# Side-chain changes in a minibinder against a cyanobacterial nucleotidyltransferase

A methionine on a target helix marks this site, with a leucine, an alanine and a cysteine extending the nonpolar surface between charged residues. The target is a nucleotidyltransferase family protein from Cyanobacteriota, possibly one domain of it, and the binder is a helical protein of 84 residues. All structures and binding effects here are computed, not measured.

Target sequence: MEASAQSLAHRDKVLAQLSQLKRTLAEQYAVDQIGIFGSVARGNVHAESDIDVVVHMQPDMLKRACLKAELETIFGCPVDVVRYWDGMNPYLKRRIDLEAVYV

Starting binder: NPLHIAMANTMSKSLTTLRAGKKFHREKRAAVERMKAEGEPPEFVAQAERELKRIGRELEAYEARVEAMARKYFPGILPLINQN

Predicted structure:
């Protein structure tokens, strides 16, 4: 599926919103880096699709759960928050390495 | 009383955190079931199941701490803690 102007505008809007939040999220959730990957990052989907978020942070399930809930409120759609680490699923790790757009 | 207000704010944040944790746990359980149904490699299913168990134990421990705090300072909210 080819990227459309509408899908790229949606991606750029998500990135702009995330960039605006970056400092607050880093302070509140101890997040070192934050970005998106998957279909939104590739520009393949419209505004109602799930957003795949990648974070670099220490393992903390409760912080990650709270971050997910906050991002879902902000974006108005489902958000998956994946922690990046050396031992994660290697196919997912490669996909993130290829696709992720960090803010 | 400022100390009581601060404790009430801490309790409120703890309940919000607990609710987010319970939702996260349910979603992870559903994701593991989808991995099984879709025939994902057994080693990735096993890894996901270990993570799910770890999430469950951490959530249970956190819920116990929230419950203990509520019993000591805000016993009227105990029924709200046990909602799933």
């Amino acid at each position: 599926m080819e990227a459309s102007a509408q899908s790229l505008a949606h991606r750029d809007k998500v990135l702009a919103q995330l960039s605006q939040l970056k400092r607050t999220l880093a302070e509140q959730y101890a997040v070192d880096q934050i970005g998106i990957f998957g279909s939104v990052a590739r520009g393949n989907v419209h505004a109602e699709s799930d957003i795949d978020v990648v974070v670099h942070m220490q393992p903390d399930m409760l912080k990650r759960a709270c971050l997910k809930a906050e991002l879902e409120t902000i974006f108005g759609c489902p958000v998956d928050v994946v922690r990046y680490w050396d031992g994660m699923n290697p196919y997912l790790k490669r996909r993130i390495d290829l696709e992720a757009v960090y803010v | 009383n400022p100390l009581h207000i601060a404790m009430a704010n801490t309790m409120s944040k703890s309940l919000t955190t607990l609710r987010a944790g319970k939702k996260f746990h349910r979603e992870k359980r559903a994701a593991v079931e989808r991995m099984k149904a879709e025939g994902e490699p057994p080693e990735f299913v096993a890894q996901a199941e270990r993570e799910l168990k770890r999430i469950g134990r951490e959530l249970e421990a956190y819920e116990a701490r929230v419950e203990a705090m509520a019993r000591k300072y805000f016993p009227g909210i105990l029924p709200l803690i046990n909602q799933n």

At the start, binder helix 1 lays T17, A20 and F24 against target M61 to K68, while K23 and E27 form salt bridges. Binder helix 2 touches target M61, L62 and R64 and the stretch from G87 to Y91. Each design changes the baseline, the best binder so far.

## A20V, M69R and N82L

In this binder, A20V, M69R and N82L are predicted to reduce binding sharply. Only A20 has steady contacts beforehand, against target A65 and C66, and the variant cannot be placed reliably. Branched valine may crowd that spot, though the other changes could contribute. The starting binder remains the baseline.

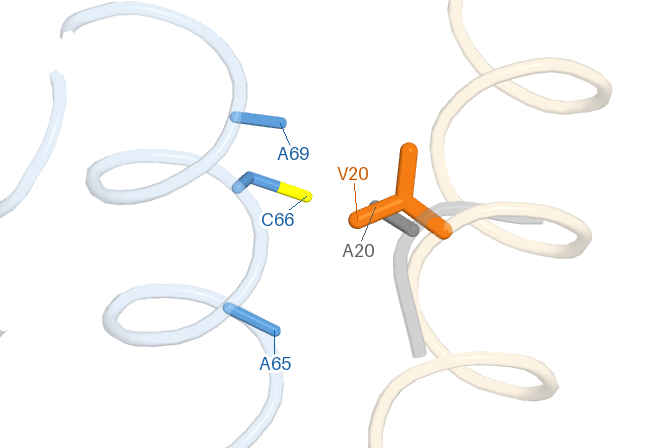
A20V beside target A65, C66 and A69, with the old side chain gray, the new one orange and target residues blue. Here and below, any dashes link polar atoms that lie close in one sampled model; the text goes by what most predictions agree on, which may be fewer bonds.

## N1S and K23R

Per the model, binding after N1S and K23R moves upward from the baseline. Position 1 makes no lasting contact either way. On helix 1, R23 keeps lysine's salt bridge to target E72 and its proximity to target K68, while binder E27 no longer sits close to the like-charged E72. Arginine's broader charged group may arrange this cluster better, but its effect is not isolated. Both changes carry forward.

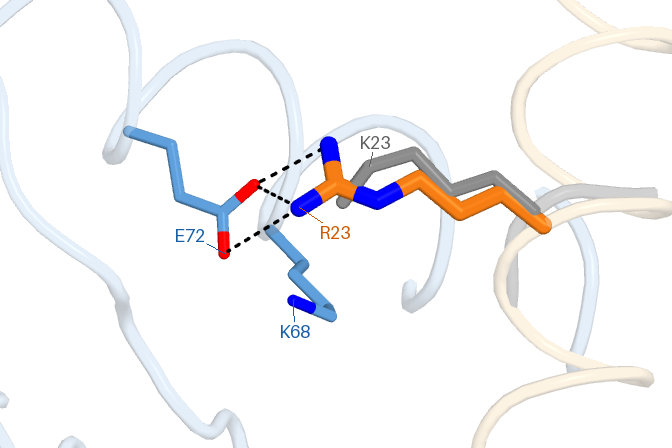
K23R with target K68 and E72.

## A20Q and K28W

Should the binder carry A20Q and K28W, its predicted affinity falls steeply. Replacing K28 on helix 1 removes a positive charge near target R64, yet no dependable complex emerges. Glutamine may be too long for the space at target A65 and C66, and tryptophan adds bulk of its own. Neither is kept.

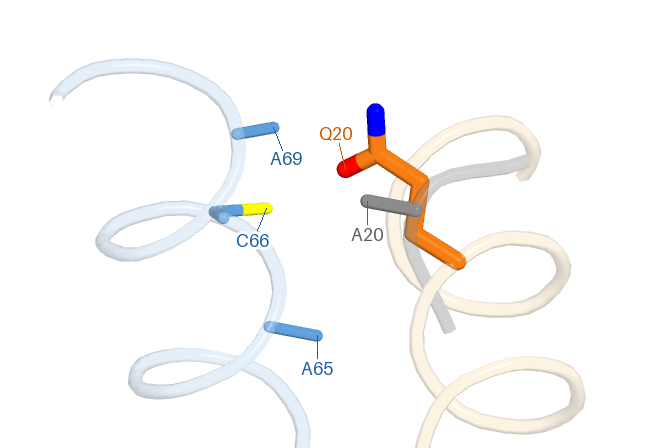
A20Q with target A65, C66 and A69.

## A20R and Q47K

A20R with Q47K is expected to weaken the complex greatly. Arginine puts a long, charged chain where alanine meets target A65 and C66. On helix 2, lysine replaces the glutamine that hydrogen-bonds to the backbone of target G87. Either could explain why the binder's placement becomes uncertain, and the baseline stands.

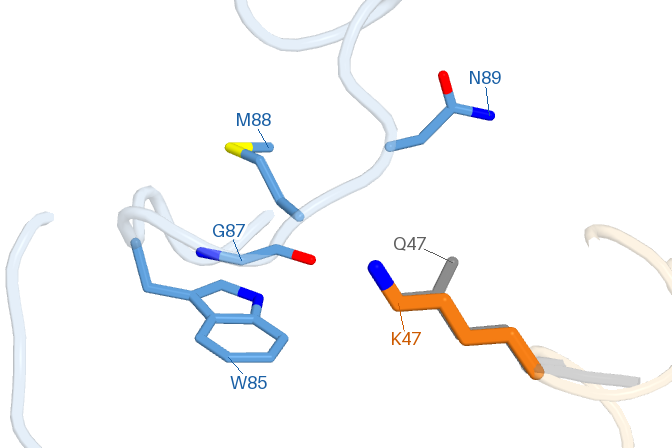
Q47K laid onto the baseline pose, with target W85, G87, M88 and N89.

## F44L and E51Y

Applied to this binder, F44L and E51Y are predicted to be highly detrimental. In the baseline's helix 2, F44 rests on target N89, P90 and Y91, and E51 pairs with target R64. Leucine reshapes the first contact, and bulky, neutral tyrosine cannot form the salt bridge. With no trustworthy structure, the cause stays open. Both are dropped.

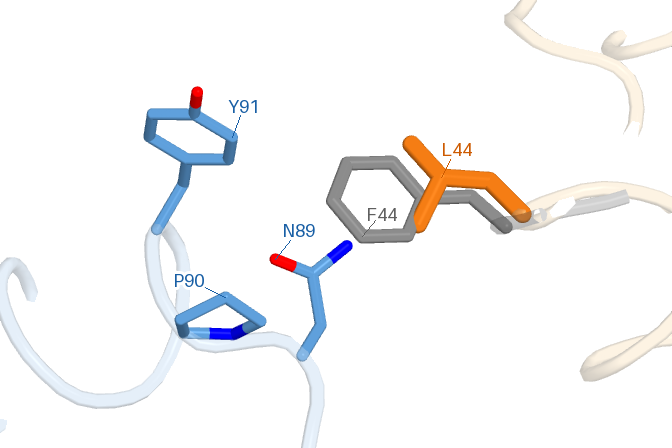
F44L overlaid on the baseline pose, with target N89, P90 and Y91.

## F24L and F44E

With F24L and F44E, modelled binding suffers badly. The F24 ring on helix 1 spans target M61, R64, A65 and K68, and leucine probably covers less of that surface. Glutamate meanwhile brings a charge to the contact around target P90. The design finds no clear binding mode and is set aside.

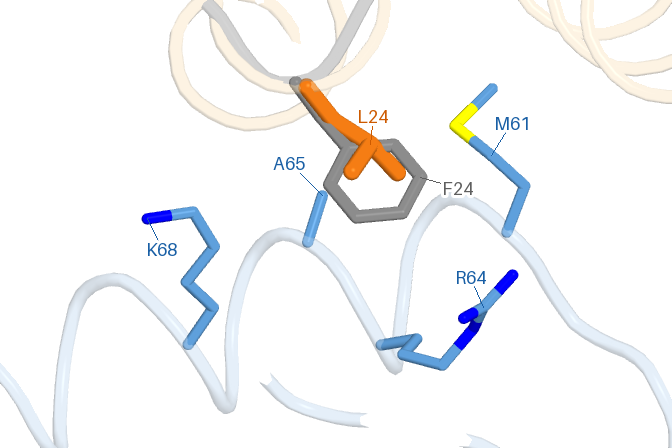
F24L overlaid on the baseline pose, with target M61, R64, A65 and K68.

## H25Y, F44I and E63H

In this binder, H25Y, F44I and E63H boost predicted binding. I44 retains the contacts with target N89, P90 and Y91, so a ring appears unnecessary there. Binder positions 25 and 63 have no steady partners before or after.

Elsewhere, binder K28 gains a salt bridge to target D80. Binder E58 gains a hydrogen bond to the backbone of target M61, while approaching the like-charged D60. The helices may be settling differently, but no single change can take the credit. All three enter the baseline.

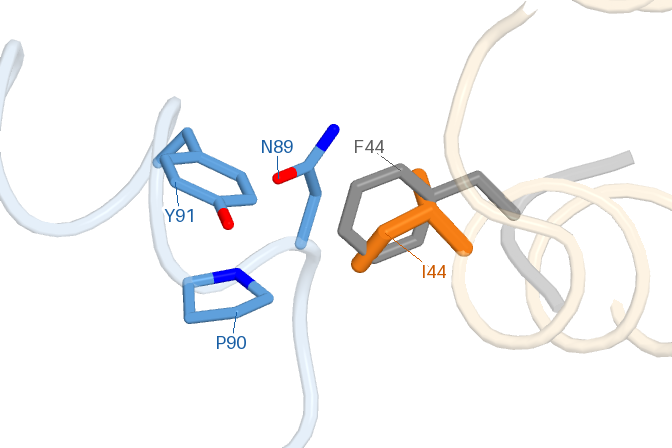
F44I with target N89, P90 and Y91.

## R23Y, I44M and E58F

Per the model, binding after R23Y, I44M and E58F moves far downward. The binder sits differently, with positions 23 and 44 out of steady contact. F58 lies against target Q28, Y29, L62, K63 and C66 instead of M61. This new packing apparently cannot repay the lost salt bridge, hydrogen bond and contact around target P90. The baseline is unchanged.

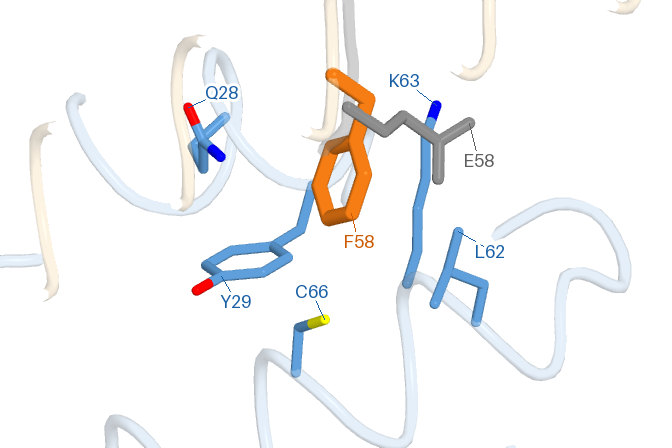
E58F with target Q28, Y29, L62, K63 and C66, the old binder laid onto the new pose.

## A20K and G21L

Should the binder carry A20K and G21L, its computed affinity drops heavily. A20 sits against target A65, and its neighbor G21 grazes target M61, L62 and A65. Larger side chains plausibly hold helix 1 away from the surface, although no reliable structure confirms this. Both are discarded.

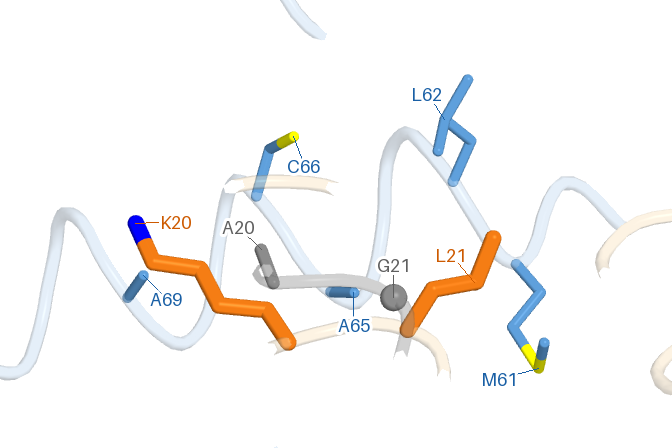
A20K and G21L with target M61, L62, A65, C66 and A69.

## G21E and Q47N

G21E with Q47N is expected to weaken the complex severely, and its geometry is unresolved. Glutamate adds size and charge beside a nonpolar patch. Q47 touches target M88 and bonds to the G87 backbone, which asparagine, one carbon shorter, may fail to reach. The baseline stays.

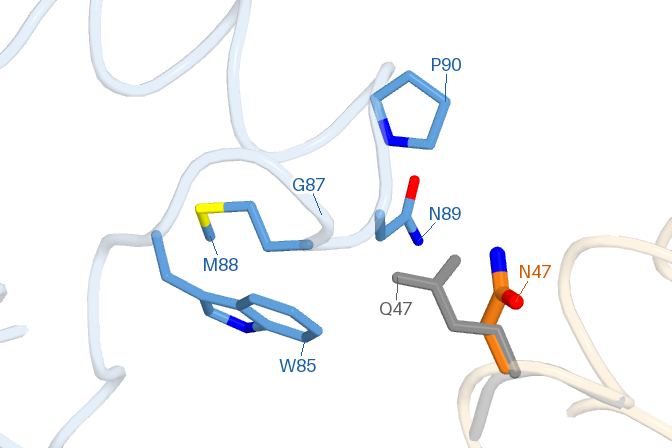
Q47N placed on the baseline pose, with target W85, G87, M88, N89 and P90.

## E33A and I55N

Applied to this binder, E33A and I55N are predicted to be beneficial. Position 33 on helix 1 has no steady target contact in either form, and N55 on helix 2 leans on target M61 as isoleucine does. Binder E51 loses its salt bridge to target R64. These contacts do not explain the gain. Both changes carry forward.

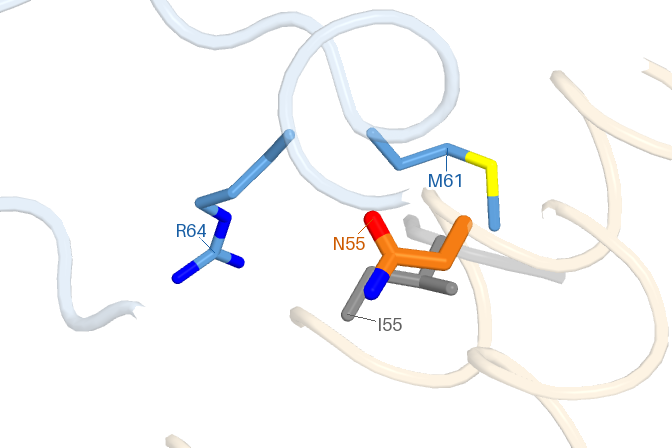
I55N with target M61 and R64.

## F24W and E58L

With F24W and E58L, predicted binding suffers greatly, and no convincing complex forms. Tryptophan may overfill the space among target M61, R64, A65 and K68. Leucine removes a negative charge near target D60, but its side chain cannot hydrogen-bond to the M61 backbone. Neither is adopted.

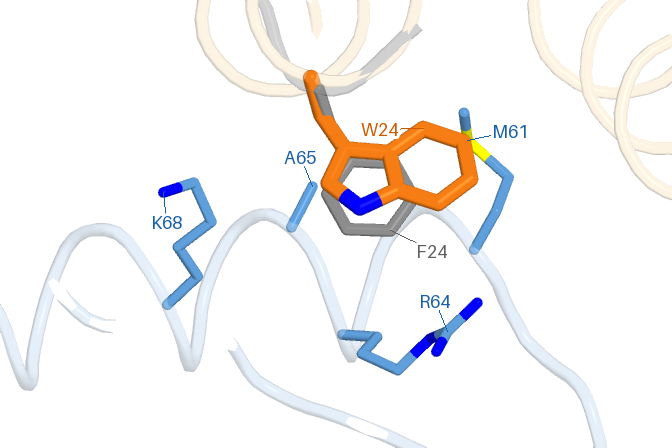
F24W placed on the baseline pose, with target M61, R64, A65 and K68.

## G21M, R23D and Y62L

In this binder, G21M, R23D and Y62L strongly reduce modelled binding. Methionine adds bulk near target A65, aspartate faces target E72 with a like charge, and binder position 62 loses the ring that rests on target L62. Any of these might account for the uncertain placement. The baseline holds.

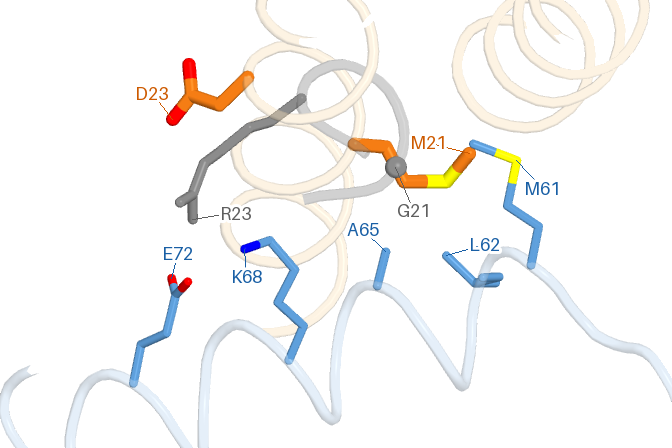
G21M and R23D with target M61, L62, A65, K68 and E72.

## Y25F and E58N

Per the model, binding after Y25F and E58N moves far below the baseline, with no settled arrangement. Y25 only brushes target M61, whereas E58 both lies against it and bonds to its backbone. Asparagine's shorter reach is therefore the likelier cause, though the missing tyrosine hydroxyl may matter. Both are dropped.

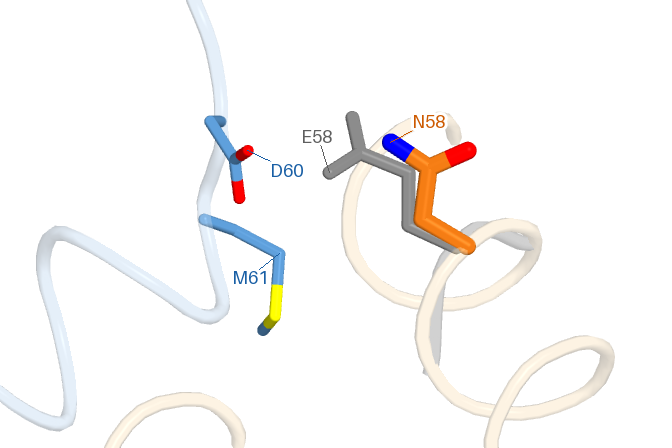
E58N laid onto the baseline pose, with target D60 and M61.

## R23H, N55Y and E58L

Should the binder carry R23H, N55Y and E58L, its expected affinity falls sharply. Histidine, shorter and mostly neutral, is probably a poor partner for target E72. Around target M61, tyrosine adds bulk and leucine removes a hydrogen-bonding group. The new contacts cannot be assigned, and the design is not kept.

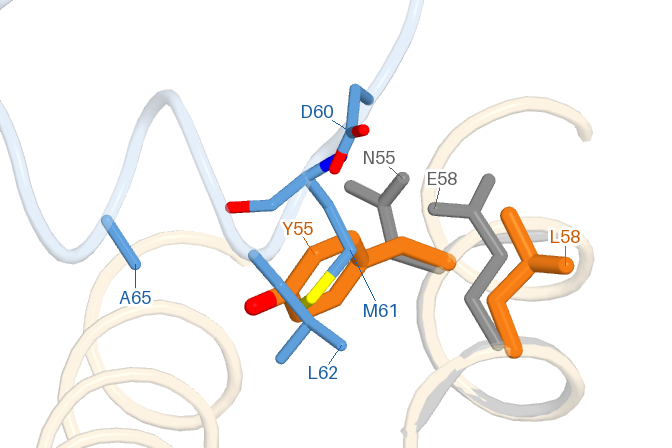
E58L and N55Y laid onto the baseline pose, with target D60, M61, L62 and A65.

## T17W and R23Y

T17W with R23Y is expected to weaken the complex drastically. On helix 1, the small T17 fits against target L62 and C66, where tryptophan may not, and tyrosine gives up the salt bridge to target E72. No credible fit results, so the baseline remains.

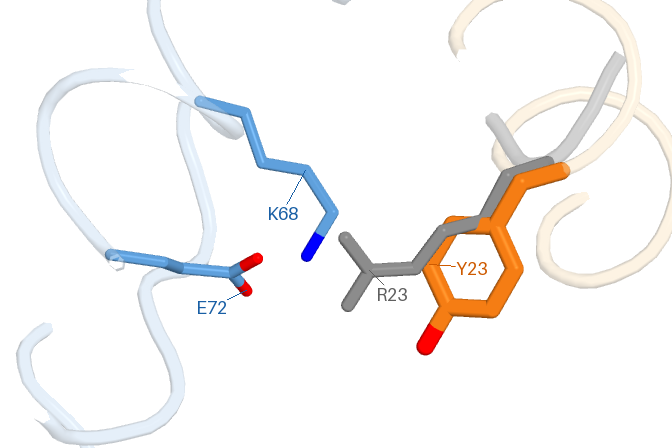
R23Y overlaid on the baseline pose, with target K68 and E72.

## R23E, Q47T and E51V

Applied to this binder, R23E, Q47T and E51V are predicted to be very detrimental, leaving the binding mode undefined. Glutamate likely repels target E72, and threonine may fall short of the G87 backbone. Binder E51 only skims target W85 in this baseline, although valine there could strain helix 2. None is retained.

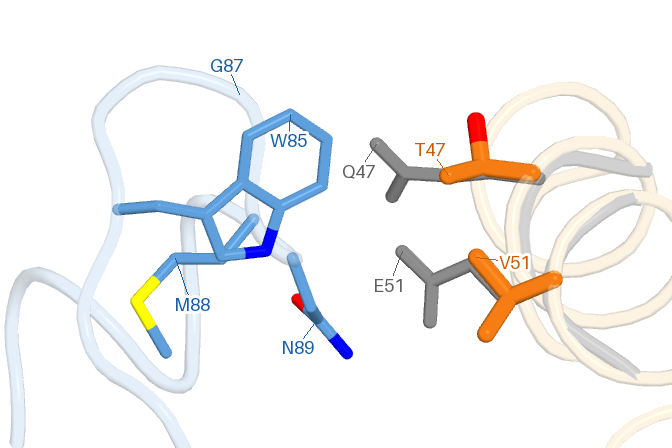
Q47T and E51V overlaid on the baseline pose, with target W85, G87, M88 and N89.

## The resulting binder

The best design carries N1S, K23R, H25Y, E33A, F44I, I55N and E63H. It is predicted to bind far better than the start, and its interface is modelled with confidence.

Final binder: SPLHIAMANTMSKSLTTLRAGKRFYREKRAAVARMKAEGEPPEIVAQAERELKRNGRELEAYHARVEAMARKYFPGILPLINQN

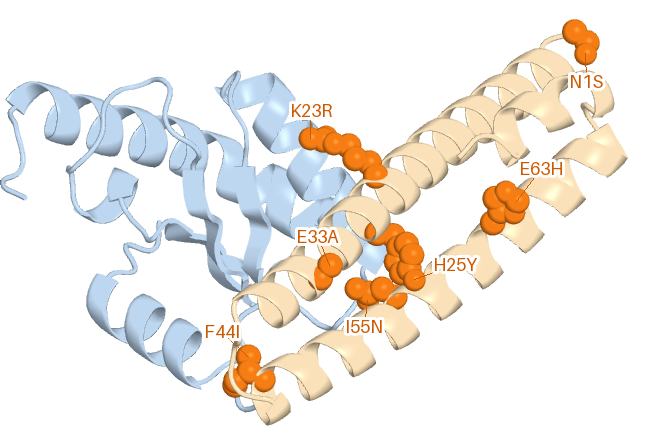
The final complex, with the target pale blue, the binder pale orange and side chains that differ from the start as orange spheres.

## What this target wants

On binder helix 1, the predictions favor compact T17, A20 and G21 facing target L62, A65 and C66, with the F24 ring spanning target M61 to K68. Opposite charges complete this face: binder R23 pairs with target E72, and binder E27 with target K68.

On helix 2, they favor nonpolar I44 against target N89 and P90, N55 against target M61, and aromatic Y62 against target L62. Binder Q47 and E58 supply polar groups with enough reach for the target backbone at G87 and M61. The salt bridge from binder E51 to target R64 appears dispensable.

Because every design combines changes, these preferences are inferences. The predictions argue against enlarging binder positions 17, 20 or 21, resizing F24, removing the positive charge at 23, or replacing Q47 or E58 with shorter or nonpolar side chains.